# Side-chain changes in a minibinder against prephenate dehydratase

The target was prephenate dehydratase from Actinomycetes: MNLPDWRLRLRRLHTLGPAGTNLEAAARDYAERSGPDVDVVLHASIEDAMVDPVVDGTQAIVACAVYPELHTLVFSNLHRLRMVDSFLMPTHNMVLAARGAGQPRTVATHPAPAQLVADRDRTLVTSNAQAAIDCANGLVDGCVTTIVAAERHRLRVVTDFGPVPMIFTVHLLSAP

The starting minibinder had 77 residues: SEERKFFEKYGKYLFDDNEDYLDPEKDAMKAAVFMIFLLMQKGLDKEKYIDIIIDYVLKNKHKKLTLSDIEELIKKS

Predicted starting complex, target first:
């Protein structure tokens, strides 16, 4: 095995929660490929992970190309955050899900997958998880979300769009 | 330099606003660009590998691809 020094020292990956997200799946896949002692910590936002980071070179952030304001996160933290790896990985299946029977007319969706339901009345939300929550709470008839989130909220899968290729990035937390 | 030429041509893929989340060609192109950028930091210095990597990533966009997969591709080229 010919891993770079920083990867041998890696002990913890930070990413966006809650459990069941594409970022969690990517972070756990990367942890498995990095070593037996690498754990995954989930946060309400990746920005929350940056509030009090350990910068000793044992911690990294896992993000994706569609993470909102990723460029701002990176450029605001150049003194302690360096992109060190990237990989392509399929997401959990993306689905149109509904609370009730029939075809949903109003649909909550993150802007990124919104084109999947361009024929519906769309309400934009900040995450796939929030889309499922809003649908389950009755704010909209349906949602674009992951199949994991749909099942968690006991929503009916109307359409299964399948997995989507996604680019994940790994950013080492290290201060000079 | 090769890094400057690369960023002039492909830099937009690193900083795009990502409004085309479900366009597999664009997603694969972004992945290829990120991987090439990282490989340039490790000493990739030949322009011919850029096109080889892009073509490979576009052809395999529905699979898991790691930086090691691309490094192996280059060794065989």
């Amino acid at each position: 095995m010919n891993l770079p020094d920083w990867r041998l020292r890696l002990r913890r990956l930070h990413t966006l929660g809650p459990a069941g997200t594409n970022l969690e799946a990517a972070a756990r896949d990367y942890a498995e490929r990095s070593g037996p002692d690498v754990d995954v910590v989930l946060h309400a936002s990746i920005e929350d992970a940056m509030v009090d980071p350990v910068v000793d070179g044992t911690q990294a952030i896992v993000a994706c190309a569609v993470y909102p304001e990723l460029h701002t996160l990176v450029f605001s933290n150049l003194h302690r955050l360096r992109m060190v790896d990237s990989f392509l990985m399929p997401t959990h299946n993306m689905v149109l899900a509904a609370r009730g029977a029939g075809q949903p007319r109003t649909v909550a969706t993150h802007p990124a997958p919104a084109q999947l339901v361009a024929d519906r009345d769309r309400t934009l939300v900040t995450s796939n998880a929030q889309a499922a929550i809003d649908c389950a709470n009755g704010l909209v008839d349906g949602c674009v979300t992951t199949i994991v989130a749909a099942e968690r909220h006991r929503l009916r899968v109307v359409t299964d769009f399948g997995p989507v290729p996604m680019i994940f990035t790994v950013h080492l937390l290290s201060a000079p | 330099s090769e890094e400057r030429k690369f960023f002039e041509k492909y830099g937009k893929y690193l900083f795009d606003d990502n409004e085309d989340y479900l366009d597999p060609e664009k997603d694969a192109m972004k992945a290829a660009v990120f991987m090439i950028f990282l490989l340039m930091q490790k000493g990739l210095d030949k322009e011919k590998y850029i096109d080889i990597i892009i073509d490979y990533v576009l052809k395999n966009k529905h699979k898991k691809l790691t930086l090691s997969d691309i490094e192996e591709l280059i060794k065989k080229s």

All structures and binding changes here were predicted by a computational model, not measured.

## Leu65 to Lys

With Leu65 changed to Lys, the binder's hold on the target was predicted to loosen greatly. In the starting design, this loop leucine lay against the target's Leu88, and their backbones shared a hydrogen bond. With lysine, the binder could not be placed reliably. A charge was probably unwelcome beside that nonpolar side chain, and the change was dropped.

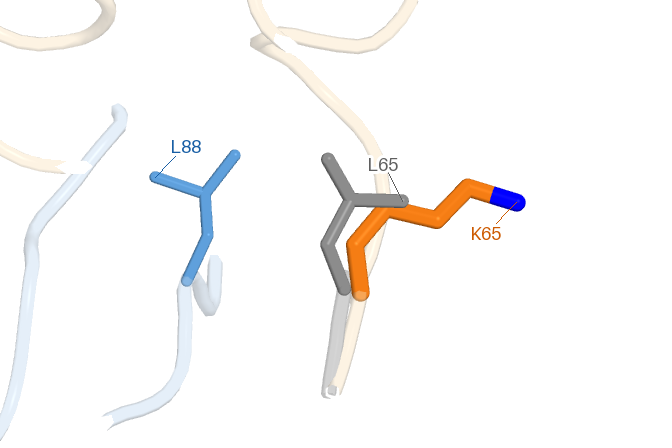
Leu65 to Lys beside Leu88, with the old side chain gray, the new one orange and the target's residues blue. In every panel, a dashed line is a polar contact in that particular model; the text follows the consensus of the predictions, so the two can differ.

## Phe37 to Met

The predicted outcome of Phe37 to Met was essentially no change in engagement. From helix 2, the phenylalanine had touched the target's Met83, whereas methionine found no lasting partner. That contact seemed dispensable, and the start remained the running best.

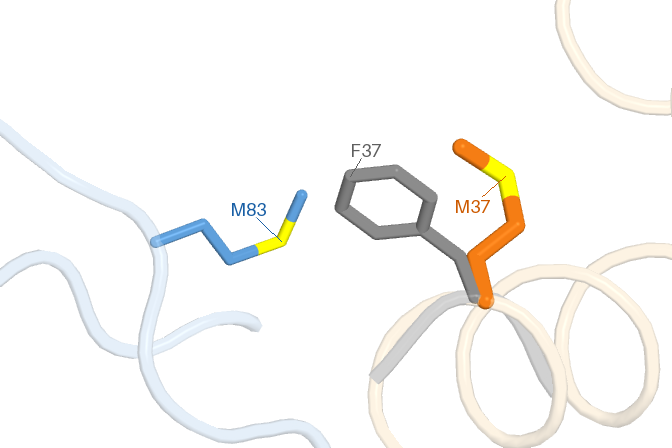
Phe37 to Met, with the target's Met83.

## Tyr21 to Leu

Judged against the running best, the Tyr21 to Leu variant's modelled hold was neither firmer nor looser. This loop position traded the target's Val66 and Ala112 for Gln115, perhaps an even exchange. Tyrosine stayed.

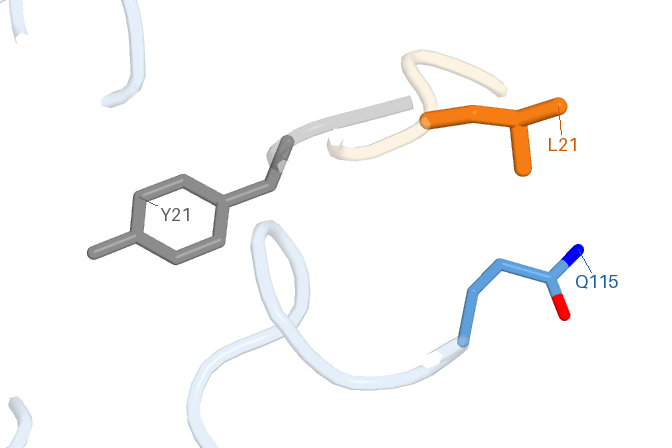
Tyr21 to Leu near the target's Gln115, with the old binder laid onto the new pose.

## Leu65 to Val

For this binder, Leu65 to Val helped predicted binding. Valine kept both the backbone hydrogen bond and the packing with the target's Leu88. Elsewhere, the binder's Tyr21 gained the target's Leu116 and Val164, its Phe34 gained Ala65, and its Leu22 lost Val164. A shorter side chain that was still nonpolar may have let the binder settle differently. This variant became the running best.

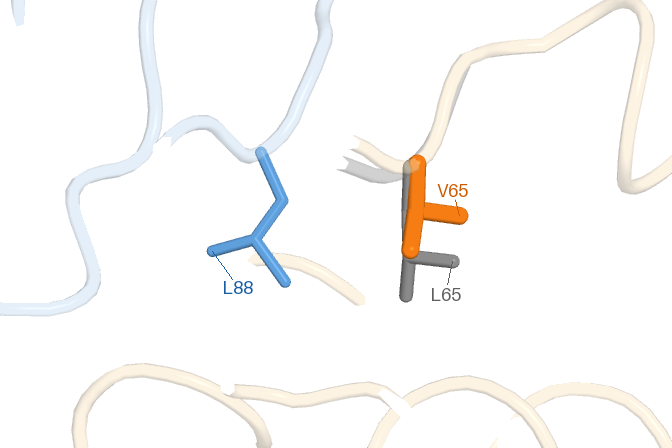
Leu65 to Val, with the target's Leu88.

## Ser68 to Glu

Provided Ser68 was changed to Glu, the binder's hold was expected to tighten. The serine, in helix 4, had made no consistent contact. The longer, negatively charged glutamate formed a salt bridge with the target's Arg7, which apparently outweighed the like charge of the target's Asp85 nearby. The change was carried forward.

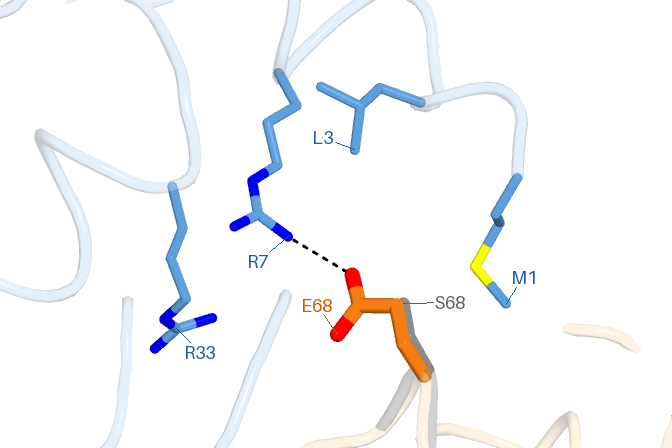
Ser68 to Glu, with the target's Met1, Leu3, Arg7 and Arg33.

## Lys64 to Ile

The computed outcome of Lys64 to Ile was a large loss of engagement. This loop lysine had rested against the target's Asp29 and formed a salt bridge with it, despite lying near Arg33. Isoleucine touched the target's Met89 instead. Evidently, neither that nonpolar contact nor relief from the like charge made up for the missing charge pair, so lysine stayed.

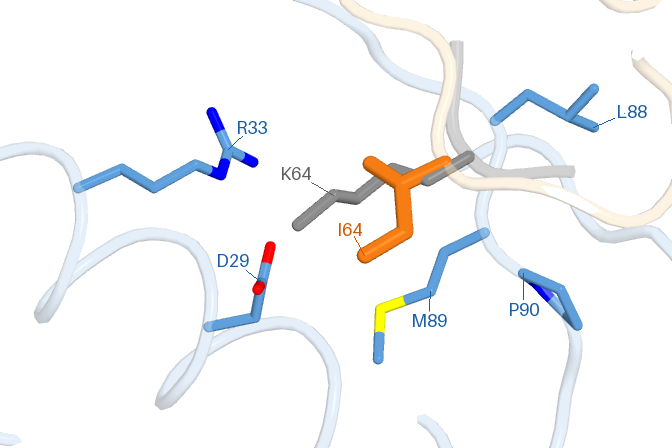
Lys64 to Ile, with the target's Asp29, Arg33, Leu88, Met89 and Pro90.

## Asp27 to Val

Against the running best, the Asp27 to Val variant's predicted hold was firmer. The aspartate, in helix 2, had only grazed the target's Pro165, while valine nestled against Pro165, Met166 and Ile167. The binder's Lys30 also picked up Ile167 as its Phe34 let go of it. This nonpolar stretch probably suited a hydrocarbon side chain better than a carboxylate, which is costly to pull out of water. Valine was kept.

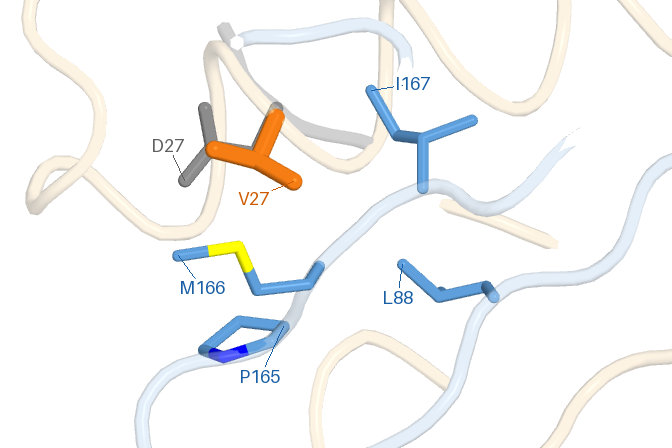
Asp27 to Val, with the target's Leu88, Pro165, Met166 and Ile167.

## Leu14 to Ser

For this binder, Leu14 to Ser was binding-neutral in the model. The leucine, in helix 1, had merely brushed the target's His71, and serine made no regular contact. The binder's Phe34 also lost the target's Ala65. Neither contact appeared to matter much, and the change was set aside.

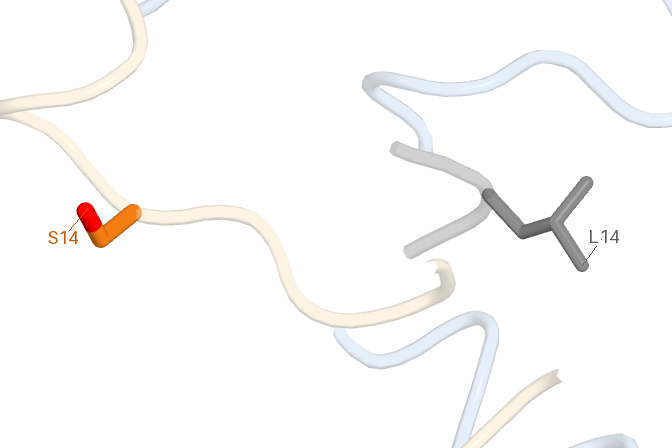
Leu14 to Ser, with the old binder laid onto the new pose and no target residue close enough to draw.

## Lys61 to Ile

With Lys61 changed to Ile, the binder's grip was predicted to stay about the same. At this loop position, isoleucine turned glancing contacts with the target's Leu88 and Pro165 into proper packing. However, the binder's Val27 lost Met166 and its Ala31 lost Leu88, so gains and losses may have cancelled. Lysine remained.

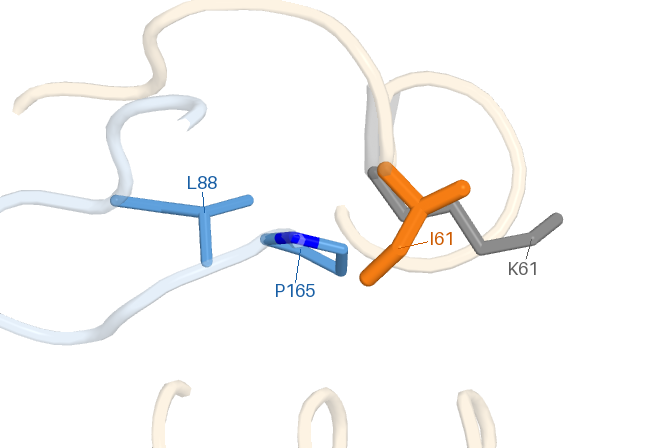
Lys61 to Ile, with the target's Leu88 and Pro165.

## Tyr21 to Leu, on a different background

The modelled outcome of Tyr21 to Leu, now alongside Val27, Val65 and Glu68, was again no real change in engagement. In this trial leucine kept the target's Val66 and gave up Ala112. Both trials suggested that the aromatic ring was not essential, though the running best retained it.

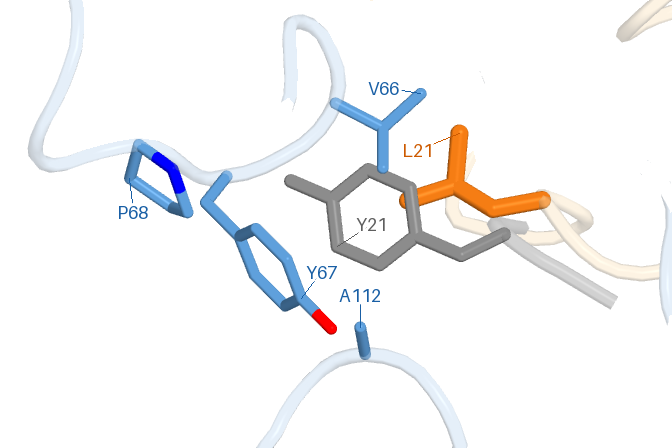
Tyr21 to Leu, with the target's Val66, Tyr67, Pro68 and Ala112.

## Glu19 to Ile

Judged against the running best, the Glu19 to Ile variant's computed hold was firmer. Neither side chain at this loop position touched the target consistently, but other binder residues shifted. Tyr21 exchanged the target's Ala112 for Ala65, Leu22 gained Gln115, and Phe34 exchanged Ala65 for Ile167. The effect may have been indirect, as the contacts did not clearly explain it. Isoleucine was carried forward.

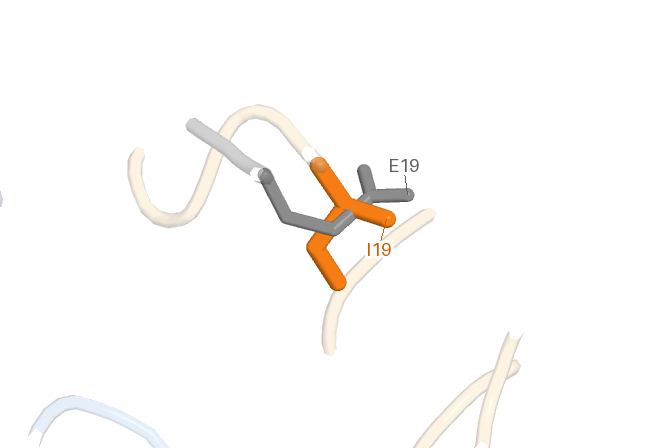
Glu19 to Ile, with no target residue near enough to draw.

## Met35 to Glu

For this binder, Met35 to Glu was predicted to be binding-neutral. The methionine, in helix 2, had leaned on the target's Phe87. Glutamate lost that contact and sat near the like charge of the target's Asp85. The contacts did not explain why this was tolerated. Methionine stayed.

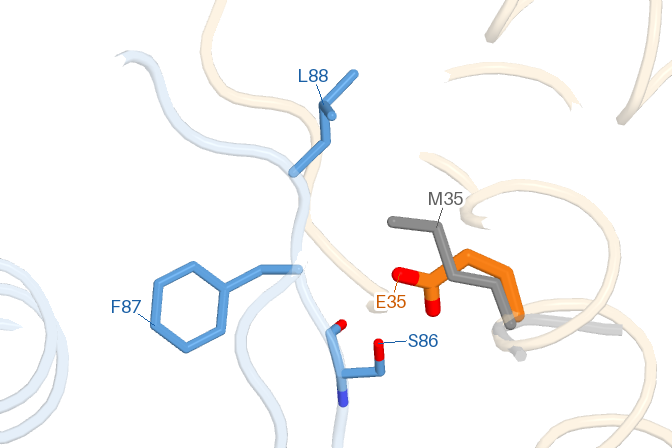
Met35 to Glu, with the target's Ser86, Phe87 and Leu88.

## Met35 to Gln

With Met35 changed to Gln, the binder's hold was expected to remain much as it was. Glutamine replaced the packing against the target's Phe87 with a hydrogen bond to the backbone of Ser86. Together with the glutamate trial, this pointed to a permissive position. The running best was unchanged.

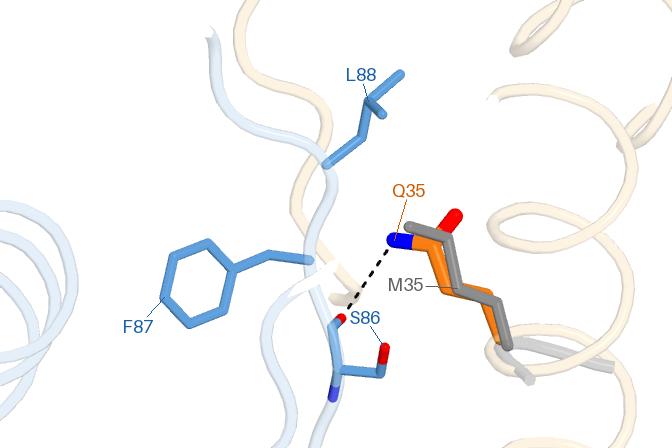
Met35 to Gln, with the target's Ser86, Phe87 and Leu88.

## Leu38 to Lys

The predicted outcome of Leu38 to Lys was a loss of engagement. From helix 2, leucine had lain along a target strand, touching Met83, Val84, Asp85 and Ser86. Lysine kept Val84 and hydrogen-bonded to the Met83 backbone, but brought its charge near the target's Arg82. The binder's Phe37 also lost Met83. Reduced packing and repulsion probably outweighed the new bond, and leucine was retained.

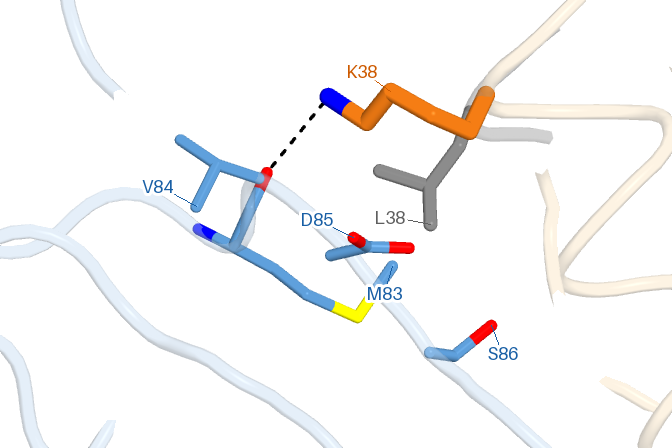
Leu38 to Lys, with the target's Met83, Val84, Asp85 and Ser86.

## Val27 to Gly

Compared with the running best, the Val27 to Gly variant's modelled hold was far looser. Having no side chain, glycine gave up the target's Pro165, Met166 and Ile167, and it may also have destabilized helix 2. The binder's Glu68 lost a salt bridge that it had by then formed with the target's Arg33. New contacts from the binder's Lys30 to Ala65 and its Met35 to Leu88 apparently could not compensate. Valine stayed.

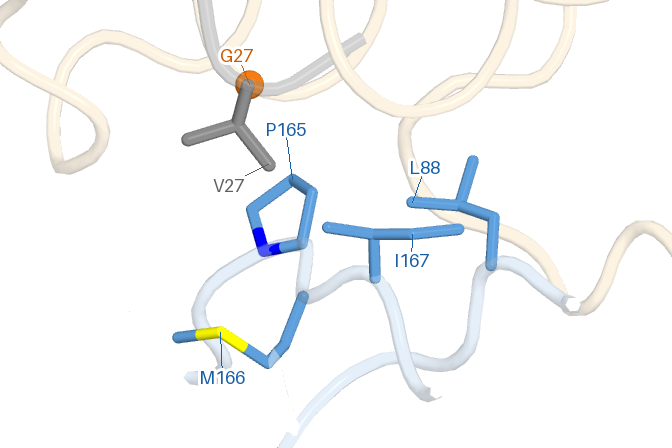
Val27 to Gly, with the target's Leu88, Pro165, Met166 and Ile167.

## The resulting design

The overall best combined Glu19 to Ile, Asp27 to Val, Leu65 to Val and Ser68 to Glu. It was predicted to bind far better than the start, and its interface was modelled with confidence.

Its sequence was: SEERKFFEKYGKYLFDDNIDYLDPEKVAMKAAVFMIFLLMQKGLDKEKYIDIIIDYVLKNKHKKVTLEDIEELIKKS

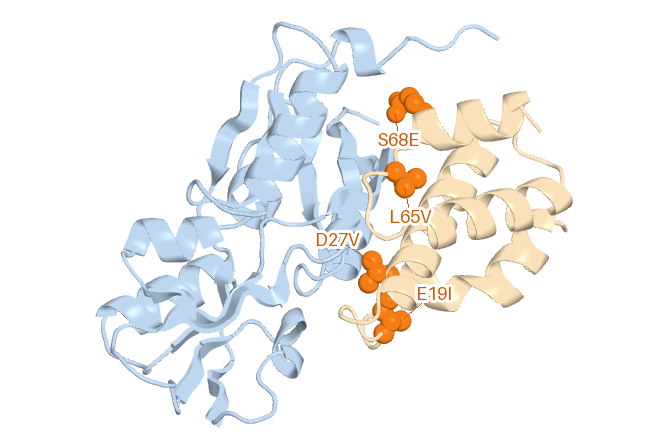
The whole final complex, with the target pale blue, the binder pale orange and the side chains that differ from the start as orange spheres.

## What this target wanted from a binder

The predictions favored a nonpolar face on helix 2, laid against the target's strands around Met83 and Ile167. Valine suited binder position 27 better than aspartate and far better than glycine, while position 38 did better with leucine than lysine. The binder's Ala31 and Phe34 shared that face, and its Phe15 and Leu22 packed elsewhere, but these four were never varied.

Beyond that helix, the predictions favored a compact nonpolar residue at position 65, with its backbone hydrogen-bonded to the target's Leu88. They also favored complementary charges: lysine at 64 for the target's Asp29, and glutamate at 68 for its Arg7 and Arg33. Isoleucine was preferred at 19 for unclear reasons, while positions 14, 21, 35, 37 and 61 tolerated the changes tried without gaining from them.

The things to avoid, by these predictions, were putting a charge on the packing positions 27, 38 and 65, removing the side chain at 27, and trading the salt bridge at 64 for a nonpolar contact.